Engineer: The target is a GAF domain-containing protein, possibly just one domain of it. The site is a mostly helical surface, with a hydrophobic patch bordered by charged residues.

The target sequence is: MNSNLDTQEKLSVVCRLVREHVPKYDWVGFYIVSSNKELILGSYAGEPTEHTHIRFGQGICGQAAEQKKTLVVQDVKKETNYLSCSPKVQSEIVVPIFRNGEIIGELDIDSHRLAAFDESDRAFLEDICDVVSRLL

The starting 68-residue minibinder is: MKFKFSEKKYLKILNKFIIFKLENPEKSSSFEEYLKTFYKTFDPEYQKEVISYLKKNGKYDSFLKKIR

The predicted pose of the binder on its target:
């Protein structure tokens, strides 16, 4: 069934529902890959961030884009290459979105809890990204 | 990792709800309305998951009102 929402509205719906219904997910956002190997912040739910443009290799989001795999950071304080937007954030998961083997975006989740993300979280978020890959 | 059975099944139900919302953007269904509409079609394990989640999050009474 065709949707009348544009892509950013659909991503905004995902962000709001995921954050609303999983209390430990304190920030939920999508980054979209640009043609110049940069991640541009799209829709998100949570506090605003200054990291609206992230180069491949920068922070957890940039590393996930460069490595083309899900990265789970159970304690951000142990990371040397981490972009902090809030001192409350303790853990982060970044899930790449692929189309035809090419990275086209990422789902980024921050939590105020240490070690917030287990295998059920990863599976859930990877399933979401699979659905989203068909919308981008 | 200590893995509560209910959390895993909850996330599977939530995923179905998110897909439902993306496929039906004209419908203003809340998660509680979605659960009410489809509750009786879930396998018993998922039904238990819904109840456990609602009790844990203090939403059980409002859910009972909606499924009557």

How do they meet?

Analyst: All structures and binding effects here are computed, and would need experiments to confirm them. The binder's first helix lays Leu11, Leu14, Ile18 and Leu22 across a patch including target Val14, Leu17, His21 and Phe124. Binder Glu7 forms a salt bridge with target Lys24, and Phe31, on the binder's second helix, rests against target His21.

Engineer: Call the best binder so far the parent sequence. What does p.Leu11Trp + p.Ile18Tyr + p.Glu26Ile do?

Analyst: Predicted affinity decreases sharply. Binder Leu11 and Ile18 originally both contact target Phe124, while loop residue Glu26 has no stable partner. The variant cannot be placed reliably, so crowding by the larger rings is only a possibility.

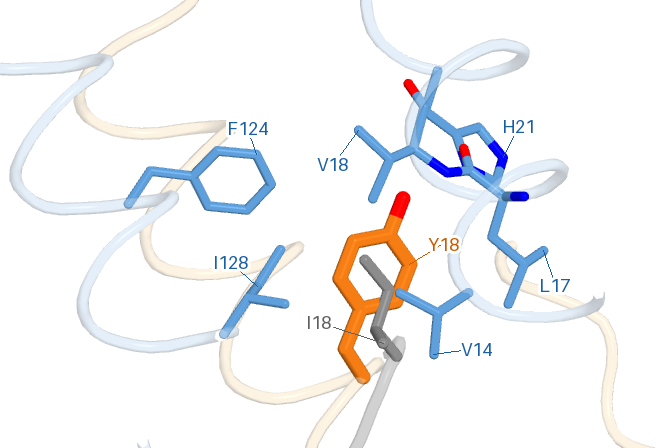
Binder p.Ile18Tyr is shown near target Leu17, Phe124 and Ile128, with the old side chain gray, the new one orange and target residues blue. These views use one predicted model apiece and draw its polar contacts as dashes; the text goes by what most predictions agree on, which may be fewer bonds.

Engineer: What about p.Tyr10Phe + p.Leu11Tyr?

Analyst: The modelled interface improves, and this becomes the parent sequence. Binder Tyr11 keeps leucine's contacts with target Ser120 and Phe124, reaches Val22 and hydrogen bonds to Asp121. A ring with a polar tip plausibly suits this edge of the patch, outweighing binder position 10's lost hydrogen bond to the target His21 backbone. Binder Lys12 also gains a salt bridge with target Asp127.

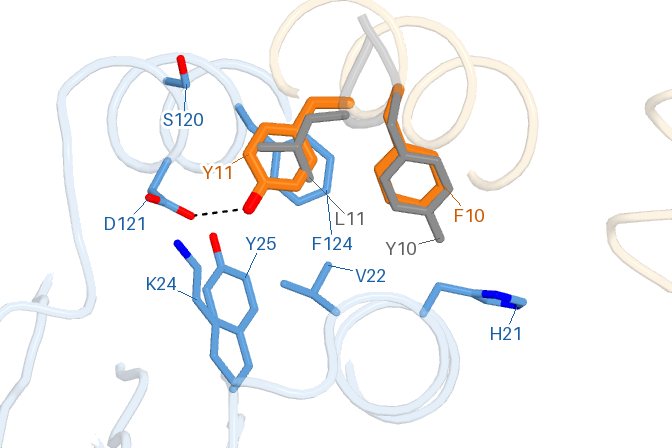
Binder p.Tyr10Phe + p.Leu11Tyr is shown with target His21, Val22, Asp121 and Phe124.

Engineer: And p.Tyr11Ile + p.Leu14Pro?

Analyst: That brings a large predicted loss. The binder sits differently, with Ile11 disengaged and Pro14 grazing target His21, whereas Leu14 contacts both that residue and target Phe124. Proline may distort the helix.

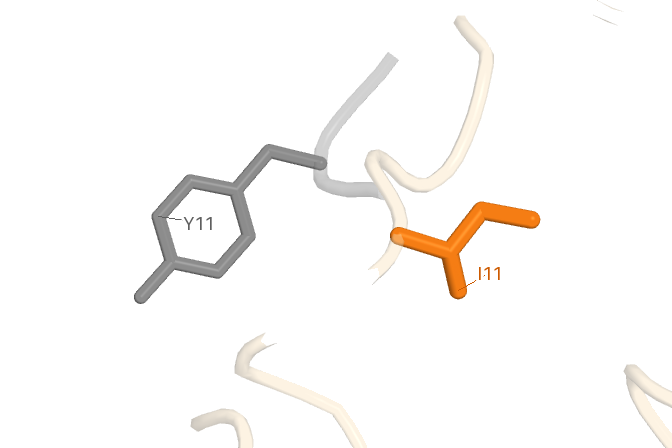
Binder p.Tyr11Ile is shown with the old binder overlaid on the new pose.

Engineer: How does p.Glu7Asp + p.Tyr11His + p.Leu14Glu fare?

Analyst: It is strongly disfavored by the calculation. The pose shifts, binder positions 7 and 11 lose their partners, and Glu14 only brushes target His21. A carboxylate is probably costly in leucine's hydrophobic seat.

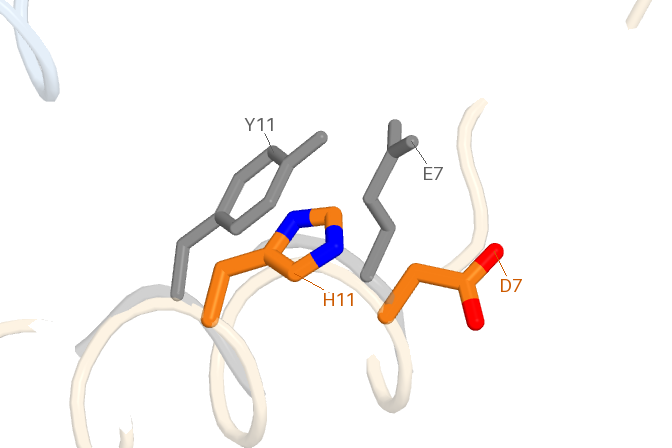
Binder p.Glu7Asp + p.Tyr11His is shown with the old binder overlaid on the new pose.

Engineer: What follows from p.Ile18Phe + p.Phe31Tyr?

Analyst: A steep predicted loss, with no dependable pose. In the parent sequence, Ile18 meets target Leu17 and Ile128, and Phe31 meets target His21. Binder position 18 may lack room for a ring, though neither aromatic substitution there occurs alone.

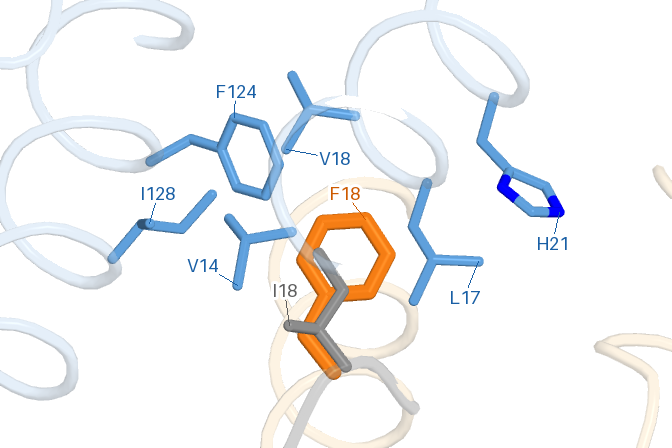
Binder p.Ile18Phe is shown among target Leu17, Phe124 and Ile128.

Engineer: And p.Phe10His + p.Leu14Ile + p.Asn15Phe?

Analyst: Predicted affinity decreases. Binder Ile14 keeps leucine's partners, and Phe15 extends beyond target Phe124 to Asp127, Ile128 and Val131. However, binder His10 loses a faint contact with target His21, and the Lys12 salt bridge disappears, so the wider packing apparently does not compensate.

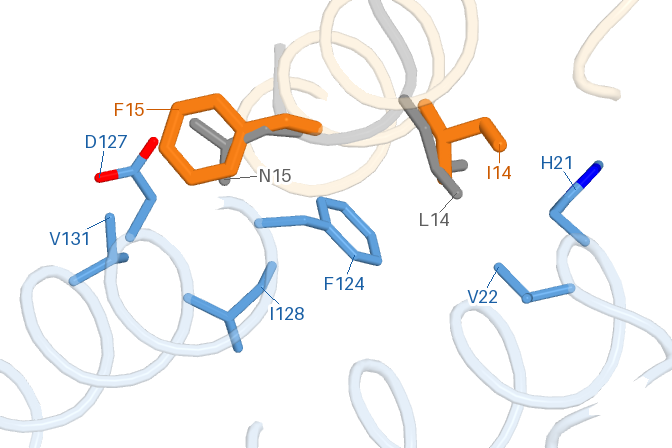
Binder p.Leu14Ile + p.Asn15Phe is shown with target His21, Phe124 and Asp127.

Engineer: What does p.Lys4Glu + p.Asn15Thr + p.Phe31Arg give?

Analyst: The modelled interface deteriorates. Binder loop position 4 loses its light contact with target Asp118 and Ser120, Thr15 scarcely reaches target Phe124, and Arg31 leaves target His21. Reduced packing is a likely cause.

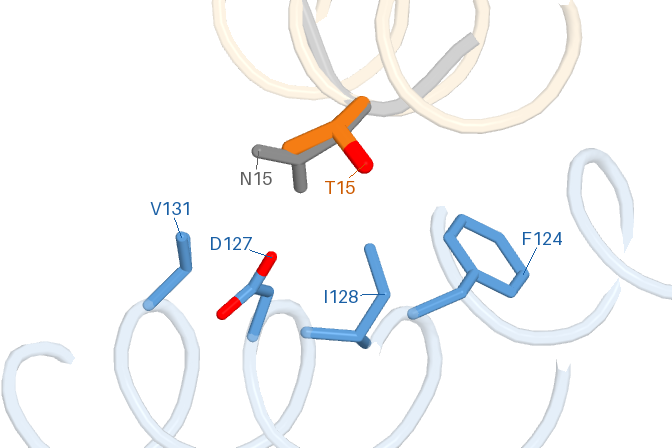
Binder p.Asn15Thr is shown beside target Phe124 and Ile128.

Engineer: And p.Phe17Tyr + p.Tyr60Phe?

Analyst: Predicted affinity is essentially unchanged, so the parent sequence stays. Either ring at binder position 17 lies against target Leu17, and position 60, in the fourth helix, makes no lasting contact either way.

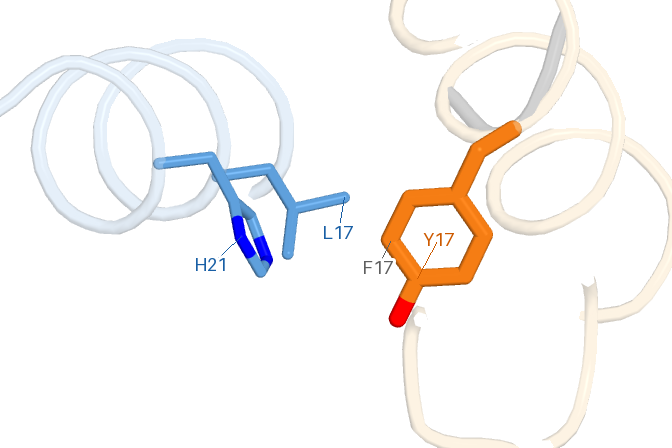
Binder p.Phe17Tyr is shown with target Leu17 and His21.

Engineer: What about p.Glu7Gln + p.Lys59Leu?

Analyst: The calculation finds little difference, and neither is kept. Binder Gln7 gives up the salt bridge to target Lys24, but removes a negative charge near target Asp118 and Asp121 and hydrogen bonds to Asp118 and Ser120. These effects may cancel. Binder position 59 stays out of contact.

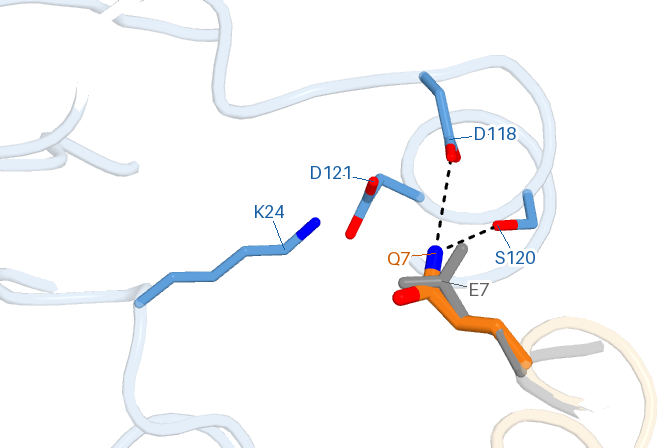
Binder p.Glu7Gln is shown with target Lys24, Asp118, Ser120 and Asp121.

Engineer: How about p.Lys8Leu + p.Leu22Tyr?

Analyst: There is a predicted loss. Binder position 8 still skims target Ser120. Binder Tyr22 keeps target Lys10 but exchanges Val13 and Val14 for Val131 and Leu135, suggesting the ring fits poorly where leucine sits. Binder Lys12 also loses its salt bridge.

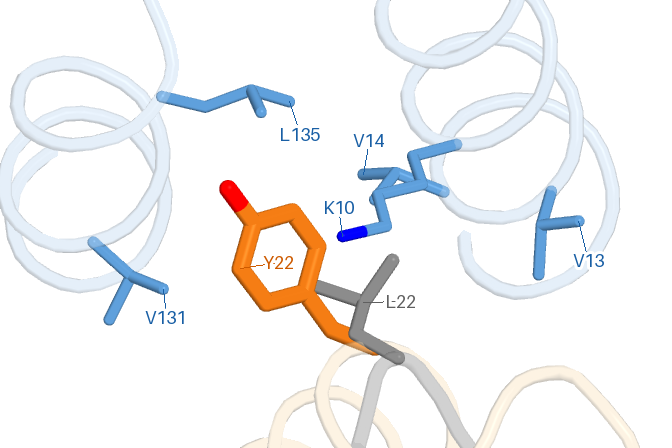
Binder p.Leu22Tyr is shown with target Lys10, Val13, Val14, Val131 and Leu135.

Engineer: And p.Phe10Gln + p.Ile19Phe + p.Leu22Asp?

Analyst: Predicted affinity decreases greatly, and no trustworthy pose emerges. In the parent sequence, Phe10 grazes target His21, while Ile19 and Leu22 cover target valines. Aspartate probably suits that greasy surface badly, but its effect is not isolated.

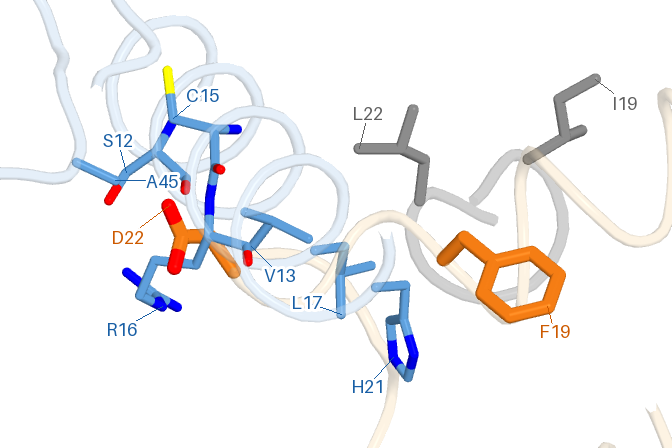
Binder p.Ile19Phe + p.Leu22Asp is overlaid on the earlier pose, with target Val13, Arg16 and Leu17.

Engineer: What does p.Phe10Asn + p.Lys12His do?

Analyst: The calculation disfavors it. Neither new side chain holds a contact, and the salt bridges from binder positions 12 and 7 to target Asp127 and Lys24 both vanish. Shorter, mostly neutral histidine is probably a poor stand-in for lysine.

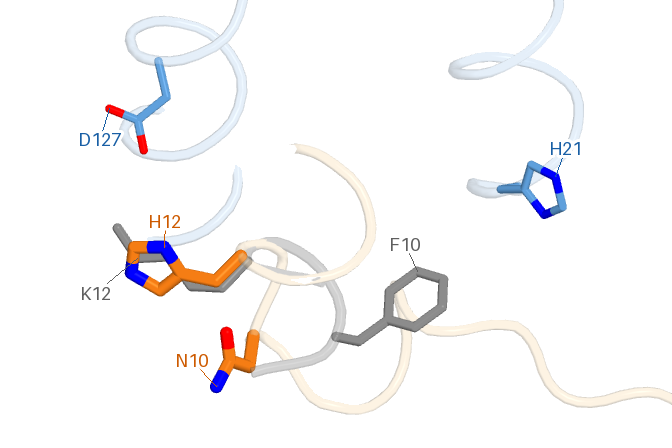
Binder p.Phe10Asn + p.Lys12His is shown with target His21 and Asp127.

Engineer: And p.Tyr11Trp + p.Ile19Trp?

Analyst: The modelled interface deteriorates severely. Binder Trp11 retains target Val22 and Phe124 but hydrogen bonds to Ser120 instead of Asp121. Binder Trp19 still meets target Val131. Both salt bridges go, perhaps because the bulky rings disturb the helix's seating.

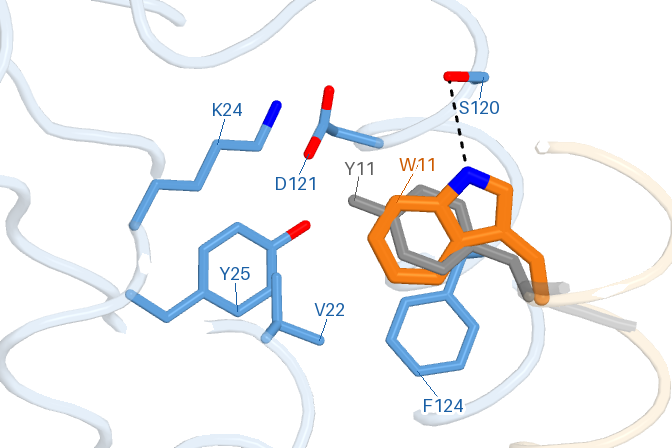
Binder p.Tyr11Trp is shown with target Val22, Ser120, Asp121 and Phe124.

Engineer: What about p.Glu7Gln + p.Phe10Tyr + p.Lys56Arg?

Analyst: Predicted affinity increases, and all three enter the parent sequence. Binder Gln7 trades its salt bridge for hydrogen bonds to target Asp118, Ser120 and Asp121, while Tyr10 restores the bond to the target His21 backbone. Binder position 56 has no stable partner before or after. Since the earlier Gln7 variant is neutral, the hydroxyl or the combination may matter.

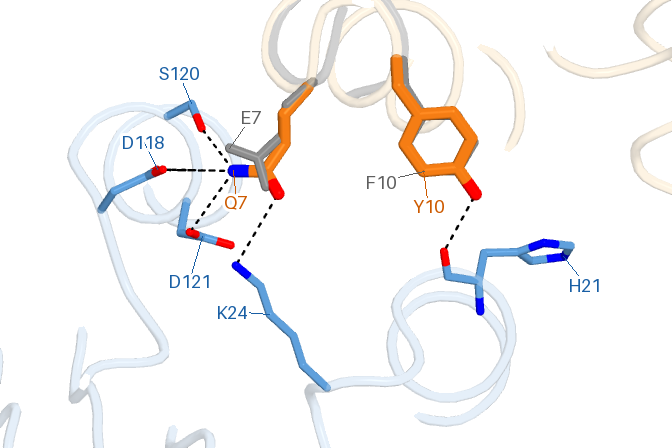
Binder p.Glu7Gln + p.Phe10Tyr is shown with target His21, Asp118, Ser120 and Asp121.

Engineer: How does p.Asn15Tyr + p.Ile19Val compare?

Analyst: It comes out about level in the calculation and is not kept. Binder Tyr15 adds target Asp127, Ile128 and Val131 to its Phe124 contact. Possibly offsetting that, the smaller binder Val19 hardly reaches target Val131, Lys12 loses its salt bridge, and Leu22 loses target Val13.

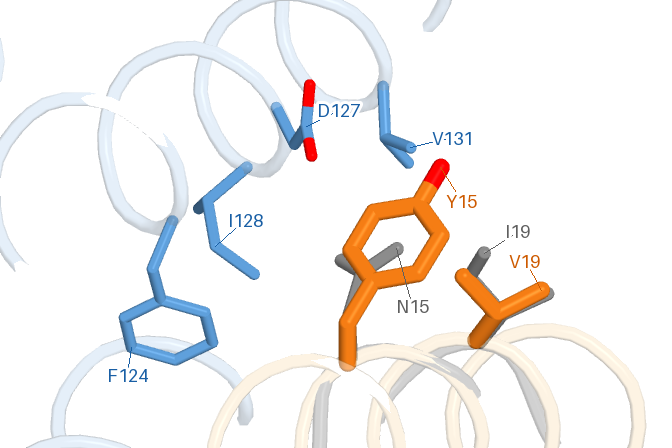
Binder p.Asn15Tyr + p.Ile19Val is shown with target Phe124, Asp127 and Val131.

Engineer: And p.Gln7Asp + p.Tyr11Ile?

Analyst: The predicted loss is large. Binder Asp7 forfeits glutamine's hydrogen bonds, plausibly being too short and repelled by the target's aspartates. Binder Ile11, lacking both ring and hydroxyl, keeps only target Phe124.

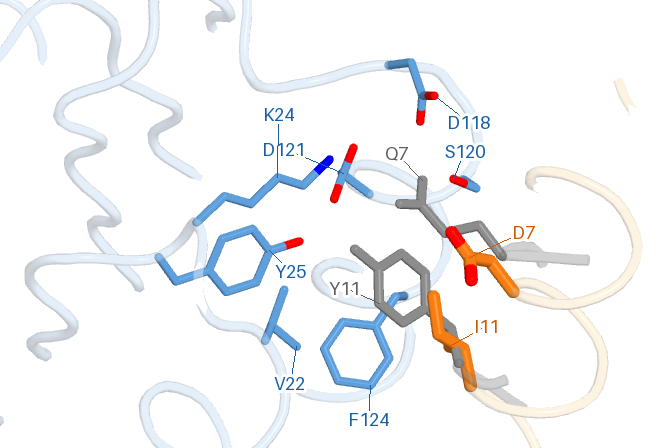
Binder p.Gln7Asp + p.Tyr11Ile is shown with target Asp118, Asp121 and Phe124.

Engineer: What does p.Ile19Trp + p.Phe31Gln give?

Analyst: Predicted affinity decreases. Binder Trp19 finds no partner beyond target Val131, Gln31 only brushes target His21, and Lys12 loses its salt bridge. Glutamine probably cannot replace the aromatic packing.

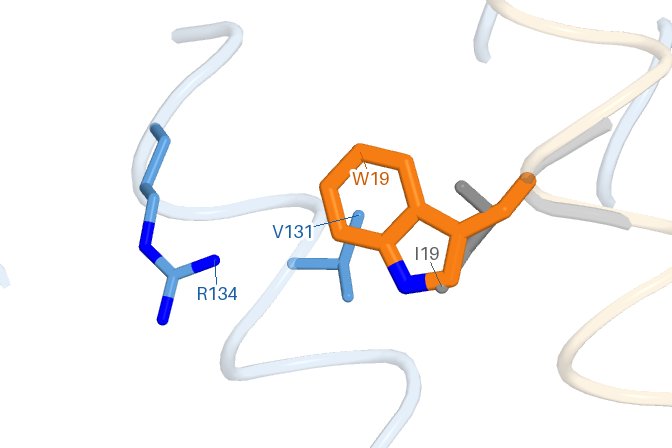
Binder p.Ile19Trp is shown near target Val131 and Arg134.

Engineer: And p.Tyr10Thr + p.Tyr11Val + p.Glu23Leu?

Analyst: This variant is disfavored by the calculation. Both binder tyrosines' hydrogen bonds disappear, as do those from Gln7 to target Asp118 and Ser120, although Val11 keeps much of the packing. Binder position 23 moves from grazing target Met1 to contacting Val131, and binder Lys8 pairs with target Asp118, but such additions seem insufficient.

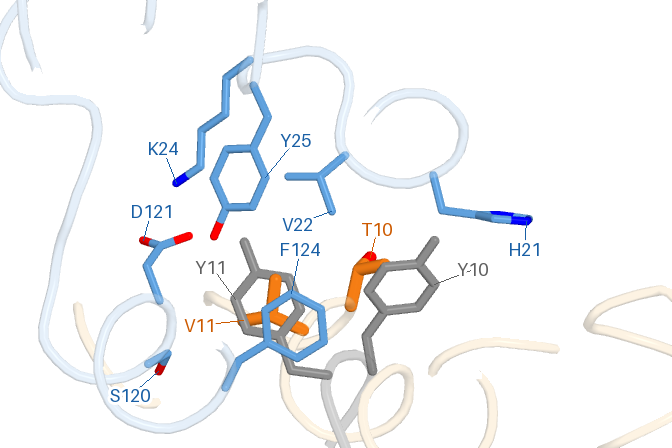
Binder p.Tyr10Thr + p.Tyr11Val is shown with target His21, Val22, Asp121 and Phe124.

Engineer: Which design is best overall?

Analyst: The predictions favor p.Glu7Gln + p.Leu11Tyr + p.Lys56Arg relative to the start, with Tyr10 restored and a confidently modelled interface.

Its sequence is: MKFKFSQKKYYKILNKFIIFKLENPEKSSSFEEYLKTFYKTFDPEYQKEVISYLKRNGKYDSFLKKIR

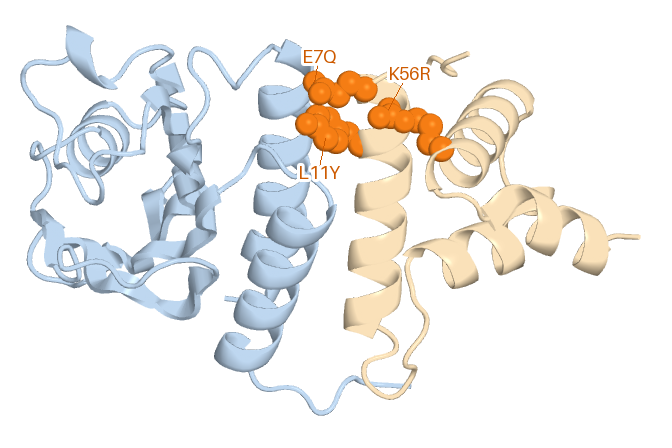
The final complex is shown with the target pale blue, the binder pale orange and side chains differing from the start as orange spheres.

Engineer: What does this target want from a binder?

Analyst: Substitutions come in groups here, so individual preferences are inferred. The predictions favor a helix with aliphatic Leu14, Ile18, Ile19 and Leu22 along the hydrophobic patch, supported by Phe31 against target His21. At the polar edge they favor neutral hydrogen bonders: binder Tyr11 spanning target Phe124 and Asp121, Tyr10 reaching the target His21 backbone, and Gln7 beside the target's aspartates.

They disfavor replacing binder Tyr11 or Phe31, rings at positions 18, 19 or 22, proline at 14, acids at 14 or 22, and aspartate at 7. Variants that spread a ring over more surface at position 15 show no predicted gain.